User: The target is the cell division protein SepF from an Altiarchaeota archaeon: MGVKSWLGFEEEEEAVDLEEYLEGIGLHEGEMLDEDKYTYVKSINANSPEVISDAERELKKGNIIILDTEALAQTNRLSLKKLITDLKALENEIDGDMGRISETKILFVPSGFRLLKRKFE
The starting design is a 92-residue minibinder: MSRRERRRRELEREIRRLEKIMEMLERQMEGDAEIPVKPGPPRVDGPDDYGDYYEVEGDDGTFYIPGYERLERLYRAARRRLERAKRELAEL

Modelled complex:
Amino acid sequence: MGVKSWLGFEEEEEAVDLEEYLEGIGLHEGEMLDEDKYTYVKSINANSPEVISDAERELKKGNIIILDTEALAQTNRLSLKKLITDLKALENEIDGDMGRISETKILFVPSGFRLLKRKFE
Amino acid sequence: MSRRERRRRELEREIRRLEKIMEMLERQMEGDAEIPVKPGPPRVDGPDDYGDYYEVEGDDGTFYIPGYERLERLYRAARRRLERAKRELAEL
Repeated sequence: MGVKSWLGFEEEEEAVDLEEYLEGIGLHEGEMLDEDKYTYVKSINANSPEVISDAERELKKGNIIILDTEALAQTNRLSLKKLITDLKALENEIDGDMGRISETKILFVPSGFRLLKRKFE
Repeated sequence: MSRRERRRRELEREIRRLEKIMEMLERQMEGDAEIPVKPGPPRVDGPDDYGDYYEVEGDDGTFYIPGYERLERLYRAARRRLERAKRELAEL
């Protein structure tokens, strides 16, 4: 593929991409800060509907959740439907917001946050 | 301190930094991560940035959360930089 000198261009884009990632996270010289002034994003694998308790605990701490429902969707669709119903009830209870970010992943944000609509349909 | 010794220290710091970044990315991709986040500067999606970040508005500004495909690209980029830094260090 000699039409473009991609190697040098790709490396520059990769450096910009990595710096943008670092600006969006609360790392200081490669270490997480221990202070409570940061919001955290926690990923949770939904293997059962009981994972709702883990999600509720994190959301009530003020943390953002990415819930992966793939395992449950493949093994027990009735339990998945129950989980989705419970998540909608939790969303209302805590005044949070949630949206599907892929076929199997749900982004759930706590009170004080809102999802911007253009990316969650 | 000599120029060679200064460069060695720089590479060692970069290697440690990149290793931490890769560990965090791996945990985030594996779904077992607690990642501190903060509001970022406004980002404008270009033709080549088809929603690789999810936007969350909070009281202090907008948070940008990378999707899985973005995380994979970041991981590969960090790995390539780490390998280059290690190679350069070995040649000093």
Where does it sit?

Advisor: It lies across SepF's sheet and an acidic helical stretch. Binder strands pair with the target's backbone around Thr39 to Val41 and Arg114 to Leu116, while the binder's second helix faces target Glu14, Asp17, Leu18 and Tyr21. All structures and outcomes here are computed predictions, not measurements.

User: The first step is R17Q, in the binder's first helix, where Arg17 forms a salt bridge with target Glu19. What happens?

Advisor: It comes out behind the starting design in the prediction. Gln17 finds no steady partner, and binder Pro36 loses contact with target Gly26. In this pose, the charge pairing probably helps hold the helix in place.

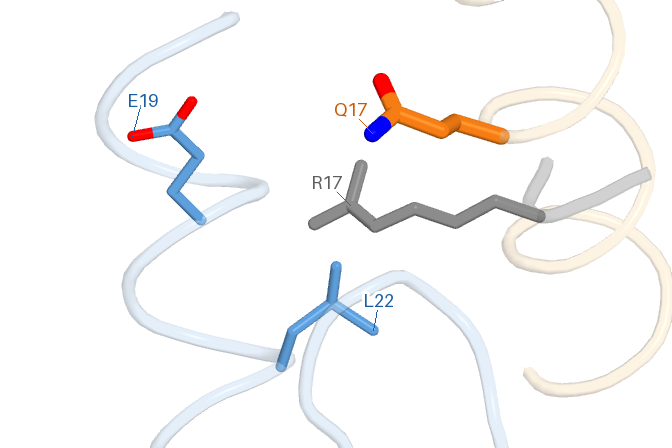
R17Q near target Glu19 and Leu22, with the old side chain gray, the new one orange and target residues blue. Only one of the repeated predictions is pictured each time, with dashes for its possible hydrogen bonds; the text follows the consensus of the predictions, so the two can differ.

User: What about R17D, at that same salt bridge?

Advisor: This also falls behind in the prediction, and the complex has no reliable pose. An acid facing target Glu19 plausibly turns attraction into repulsion.

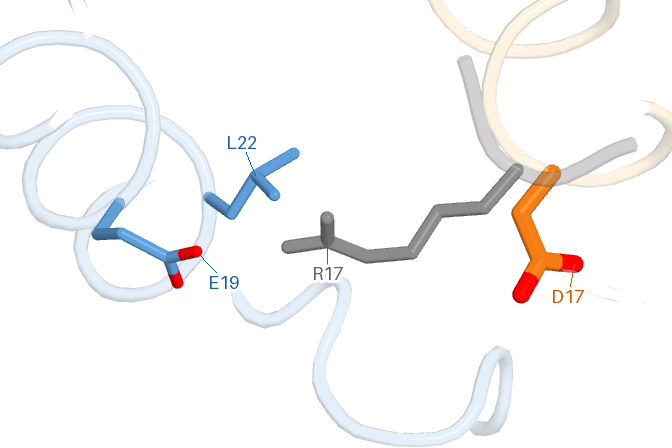
R17D with target Glu19 and Leu22.

User: Next come M24R and K38E together. Binder Met24, in the first helix, rests on target Leu27. Loop residue Lys38 lies against target Tyr38 and shares a backbone hydrogen bond with target Gly24.

Advisor: The pair comes out far behind in the prediction, with no dependable pose. A charge against leucine could be costly, as could another acid near an acidic target, but the effects cannot be separated. The starting design stays.

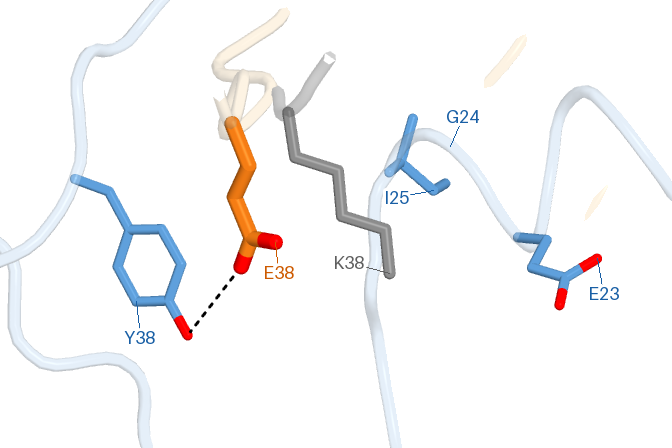
K38E with target Glu23, Gly24, Ile25 and Tyr38.

User: And Q28F? Binder Gln28, late in the first helix, hydrogen-bonds to target Tyr21.

Advisor: The prediction puts it far ahead, making it the best design so far. Phe28 lies on target Val41, Lys42 and Ser43, and its backbone hydrogen-bonds to Ser43. Binder Glu30 gains a backbone bond to target Asn45, as do binder Asp32 and Ala33 to Ser43. The ring probably anchors this segment on the sheet, outweighing a few lost contacts such as binder Glu34's salt bridge with Lys42.

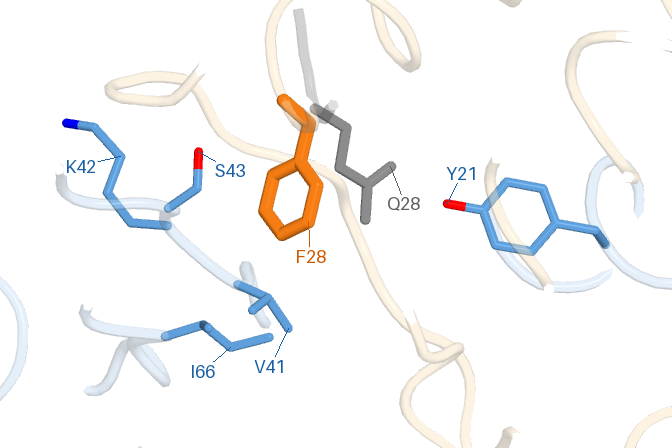
Q28F with target Tyr21, Val41, Lys42, Ser43 and Ile66.

User: From there, what do E30F and Y68F do together? Binder Glu30 has that bond to Asn45, and Tyr68, in the second helix, sits against target Ile66 and Lys105.

Advisor: They land far behind in the prediction and are dropped. Phe30 only grazes Asn45, and Phe68 keeps Lys105 but leaves Ile66. Either change could unsettle the area around Phe28, so neither can be blamed alone.

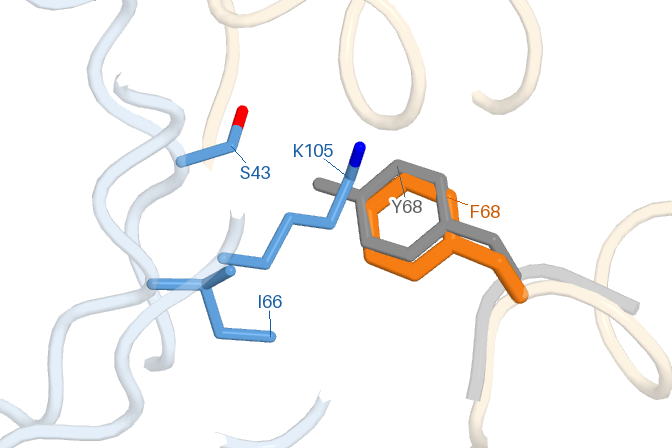
Y68F with target Ser43, Ile66 and Lys105.

User: How about A33G? Ala33, in the binder's first strand, bonds through its backbone to target Ser43.

Advisor: It comes out ahead in the prediction and is carried forward. Gly33 keeps the bonding to Ser43, and binder Gly31 now pairs with the backbone of target Asn45. Glycine's flexibility may let the strand follow the target's edge further.

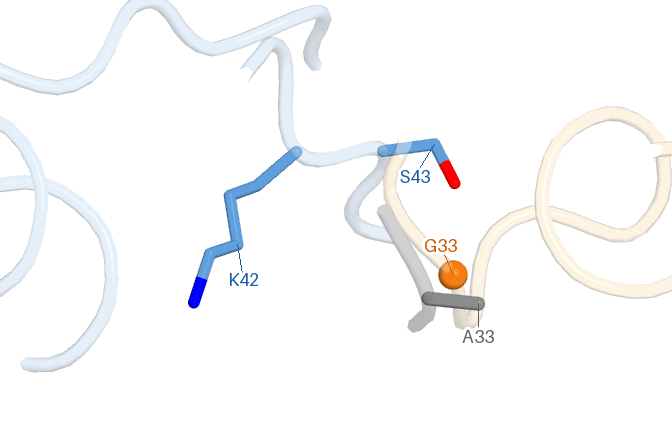
A33G with target Lys42 and Ser43.

User: Then Y50E, in a binder loop, where Tyr50's backbone hydrogen-bonds to target Lys119?

Advisor: The prediction has it level with the best design so far, so it is not kept. Glu50 hardly reaches Lys119, and no salt bridge appears. Opposite charges on a loop need not pair up.

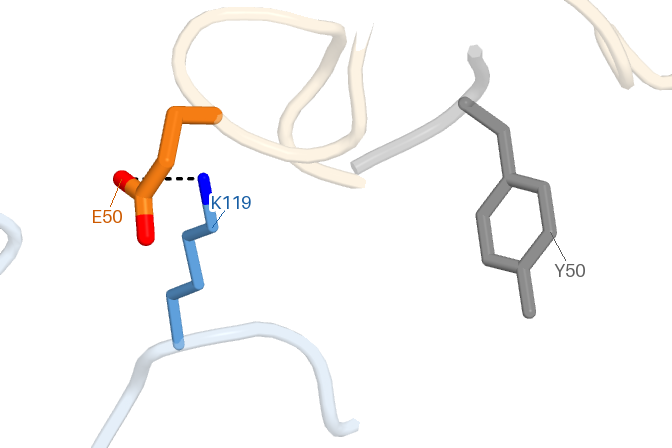
Y50E near target Lys119, with the old binder laid onto the new pose.

User: D48V is in the same loop, and binder Asp48 has no lasting target contact.

Advisor: It comes out even in the prediction, and Asp48 stays. Val48 finds no partner either, so its hydrophobic surface apparently has nothing to cover.

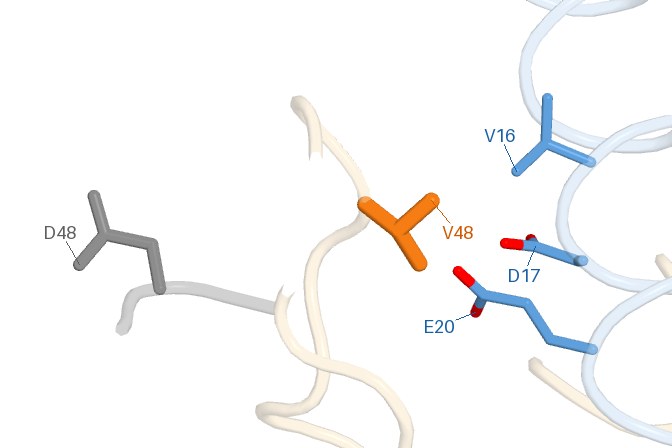
D48V with target Val16, Asp17 and Glu20, the old binder laid onto the new pose.

User: What of L74V? Leu74, in the binder's second helix, nestles against target Asp17, Leu18 and Tyr21.

Advisor: Neither ahead nor behind in the prediction, it is set aside. Val74 touches the same residues, suggesting that this patch tolerates a smaller hydrophobic side chain.

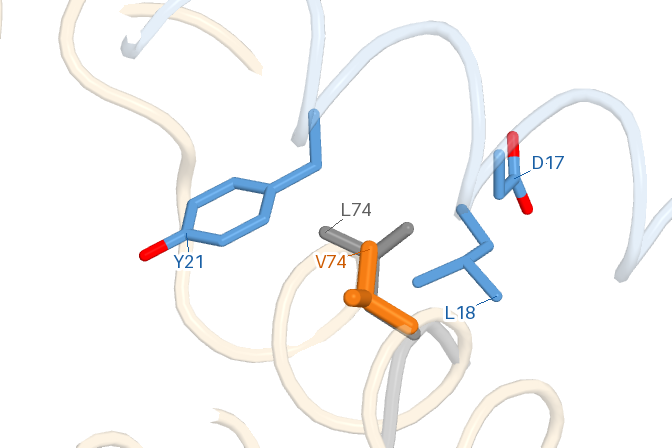
L74V with target Asp17, Leu18 and Tyr21.

User: Now R17Q is combined with L74M. In the current pose, binder Arg17 only brushes target Glu19, Leu22 and Glu29, while Leu74 sits on the patch just described.

Advisor: Together they come out ahead in the prediction and become the best design so far. Gln17 hydrogen-bonds to the backbone of target His28, Gly30 and Glu31, and lies against Glu29 and Gly30. Met74 keeps leucine's partners.

R17Q alone fell behind earlier, but there it cost a salt bridge that has since faded. Its amide may now suit the target loop, although methionine's flexible packing could also contribute, and this step cannot divide the credit.

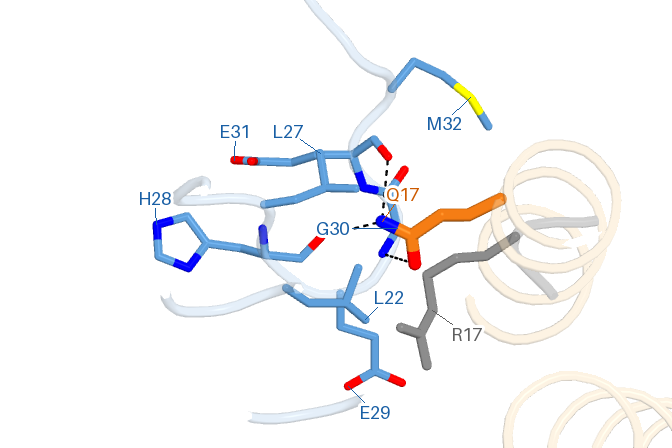
R17Q with target Leu22 and the stretch from Leu27 to Met32.

User: What does I35T do? Ile35, in the binder's first strand, pairs with the backbone of target Val41.

Advisor: In the prediction it slips behind, so Ile35 remains. Thr35 preserves the pairing, but binder Gln17 loses target Gly30 and binder Phe28 loses target Lys42. A smaller, polar side chain may sit poorly near target Tyr21 and Val41, shifting the surrounding packing.

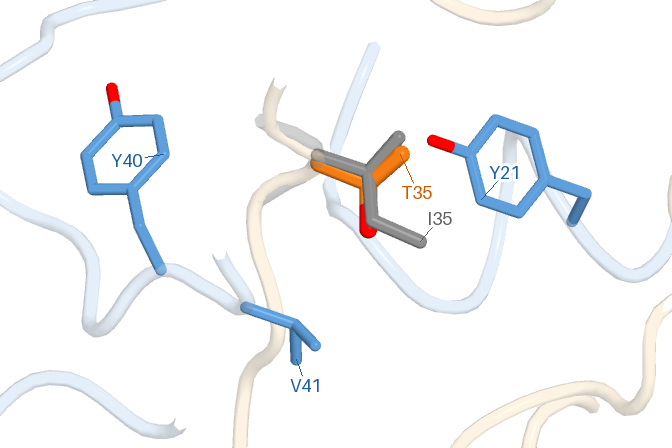
I35T with target Tyr21, Tyr40 and Val41.

User: And F63I, in the binder's third strand, where Phe63 touches target Thr39 and Phe113?

Advisor: It comes out level in the prediction and is not adopted. Ile63 gives up Thr39 but holds Phe113, so an aliphatic side chain seems sufficient.

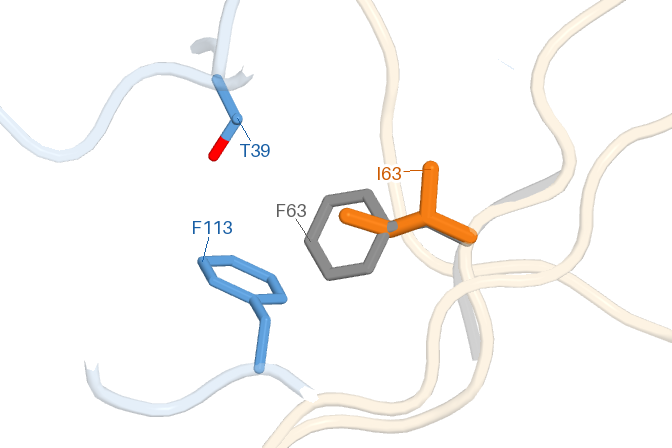
F63I with target Thr39 and Phe113.

User: E55V changes the binder's second strand. Glu55 leans on target Leu116 and pairs with its backbone.

Advisor: The prediction shows essentially no change, and Glu55 stays. Val55 makes the same contacts, probably because backbone pairing matters more here than charge.

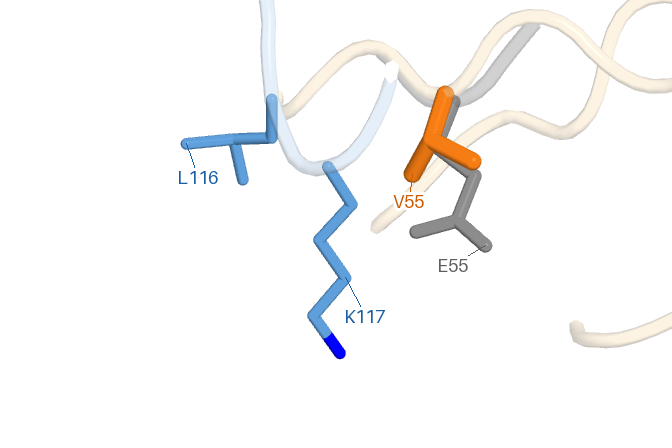
E55V with target Leu116 and Lys117.

User: What about E34F? Binder Glu34, in the first strand, rests on target Tyr40 and Lys42 and again has its salt bridge with Lys42.

Advisor: That ends in a tie in the prediction, so it is left out. Phe34 lies against target Tyr40, Lys42 and Glu58, while binder Asp32 takes up a salt bridge with Lys42. The neighbor may make up for the lost charge.

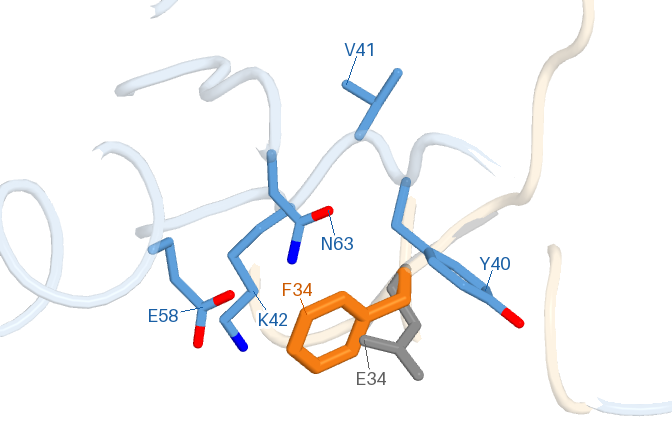
E34F with target Tyr40, Val41, Lys42, Glu58 and Asn63.

User: Next is G40Q, at a binder loop glycine with no regular target contact.

Advisor: It comes out even in the prediction, and the glycine is retained. Gln40 just skims target Gly24, likely too lightly to matter.

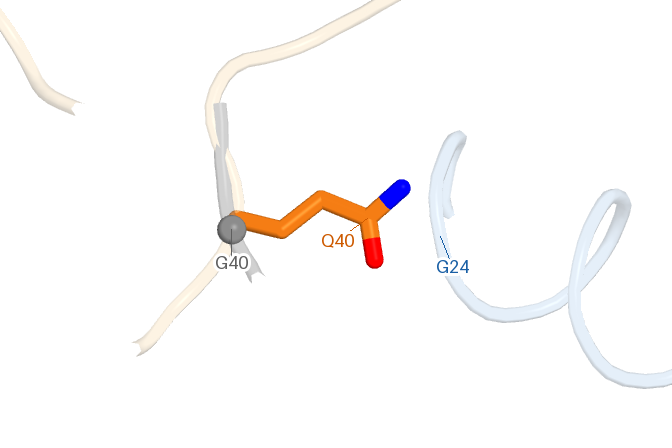
G40Q with target Gly24.

User: And G51W, where binder loop residue Gly51 scarcely touches target Lys119?

Advisor: The prediction leaves it level, so Gly51 stays. Trp51 makes similarly faint contact, suggesting there is no pocket within reach of the ring.

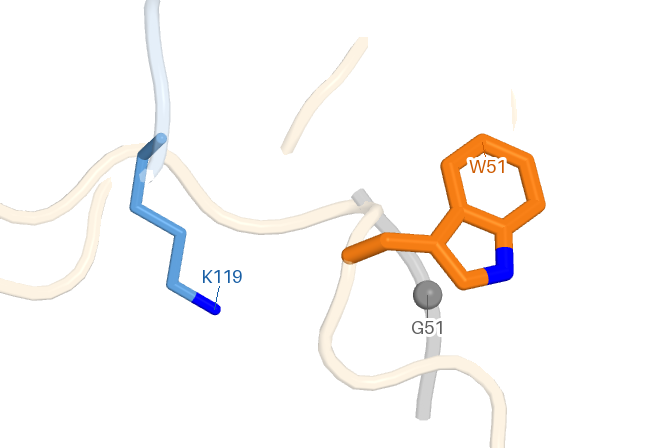
G51W with target Lys119.

User: How does R43L fare? Binder Arg43, also in a loop, forms a salt bridge with target Glu20.

Advisor: It draws level in the prediction and is not taken forward. Leu43 rests against Glu20 instead. Either the salt bridge is worth little or the packing offsets its loss.

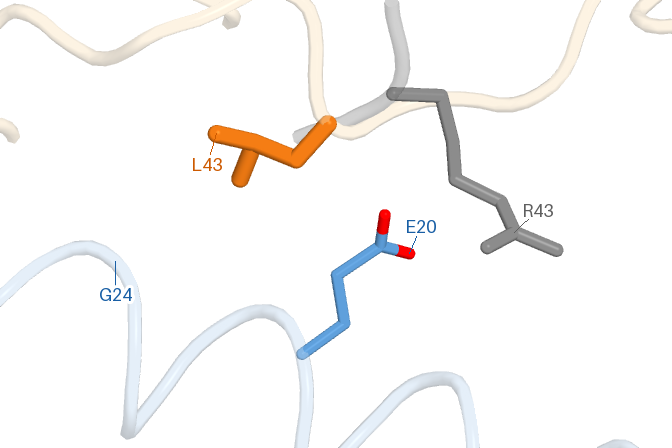
R43L with target Glu20 and Gly24.

User: Consider I35L with K38R. Binder Ile35 pairs with target Val41, and binder Lys38 touches target Ile25 and Tyr38, close to the like charge of target Lys37.

Advisor: The combination is on a par with the best design so far in the prediction, and neither substitution is kept. Leu35 adds contact with target Tyr21, and Arg38 hydrogen-bonds to the backbone of target Gly24. Binder Gln17, however, loses its bonds to target His28 and Glu31, so gains and losses may cancel.

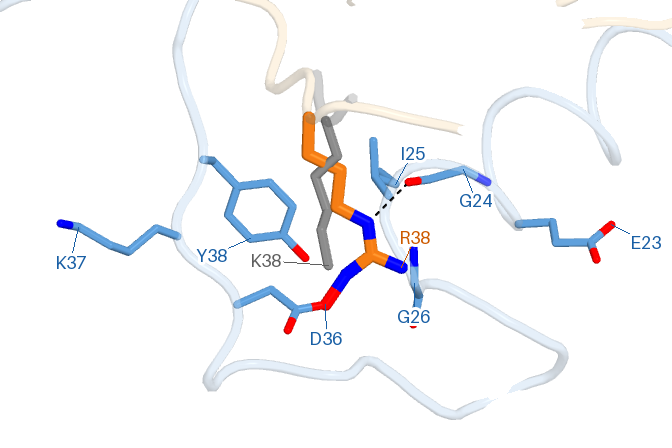
K38R with target Glu23 to Gly26 and Asp36 to Tyr38.

User: And I35L alone, at that backbone pairing with Val41?

Advisor: It too comes out level in the prediction. Leu35 keeps the pairing and touches target Tyr21. Since leucine holds even where threonine falls behind, hydrophobic bulk seems to matter more than the exact branching.

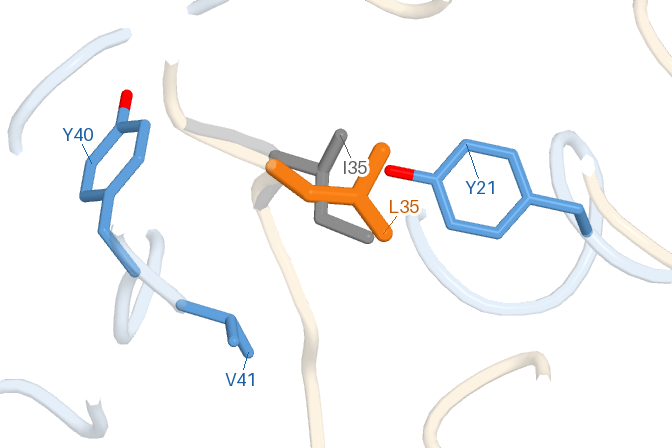
I35L with target Tyr21, Tyr40 and Val41.

User: Which design is best overall?

Advisor: The one carrying R17Q, Q28F, A33G and L74M, which comes out far ahead of the start in the prediction and has a confidently modelled interface: MSRRERRRRELEREIRQLEKIMEMLERFMEGDGEIPVKPGPPRVDGPDDYGDYYEVEGDDGTFYIPGYERLERMYRAARRRLERAKRELAEL

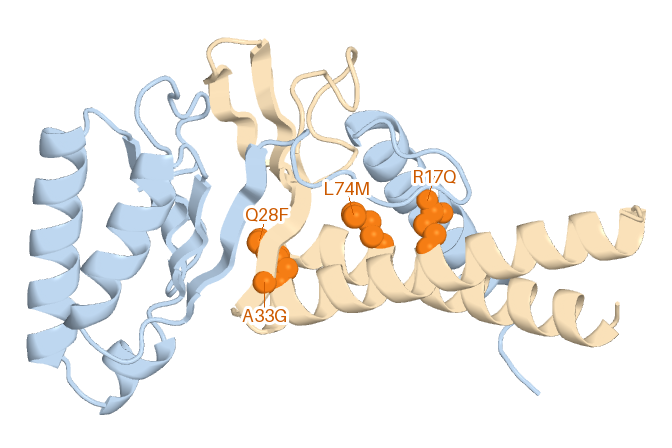
The final complex, with the target pale blue, the binder pale orange and side chains that differ from the start as orange spheres.

User: So what does this target want from a binder?

Advisor: The predictions favor backbone pairing along the target's sheet from Thr39 to Asn45, supported by phenylalanine at binder position 28, glycine at 33 and isoleucine or leucine at 35. They also favor Gln17 facing the target loop from His28 to Glu31, though only as tried with Met74, after Phe28 and Gly33 were in place.

Hydrophobic residues at binder 63 and 74 cover target Phe113 and the Leu18 and Tyr21 patch, with some freedom of shape. The modelled interface also includes backbone pairing from binder 55 and 57 to target Leu116 and Arg114, packing by binder Tyr54, Val56 and Ile65, and second-helix arginines meeting target Glu14, Asp17 and Glu20. Of those binder positions, only 55 was varied.

The substitutions tried at binder loop positions 40, 43, 48, 50 and 51 bring no predicted gain. The predictions argue against aspartate at 17, threonine at 35, and the combinations M24R with K38E and E30F with Y68F.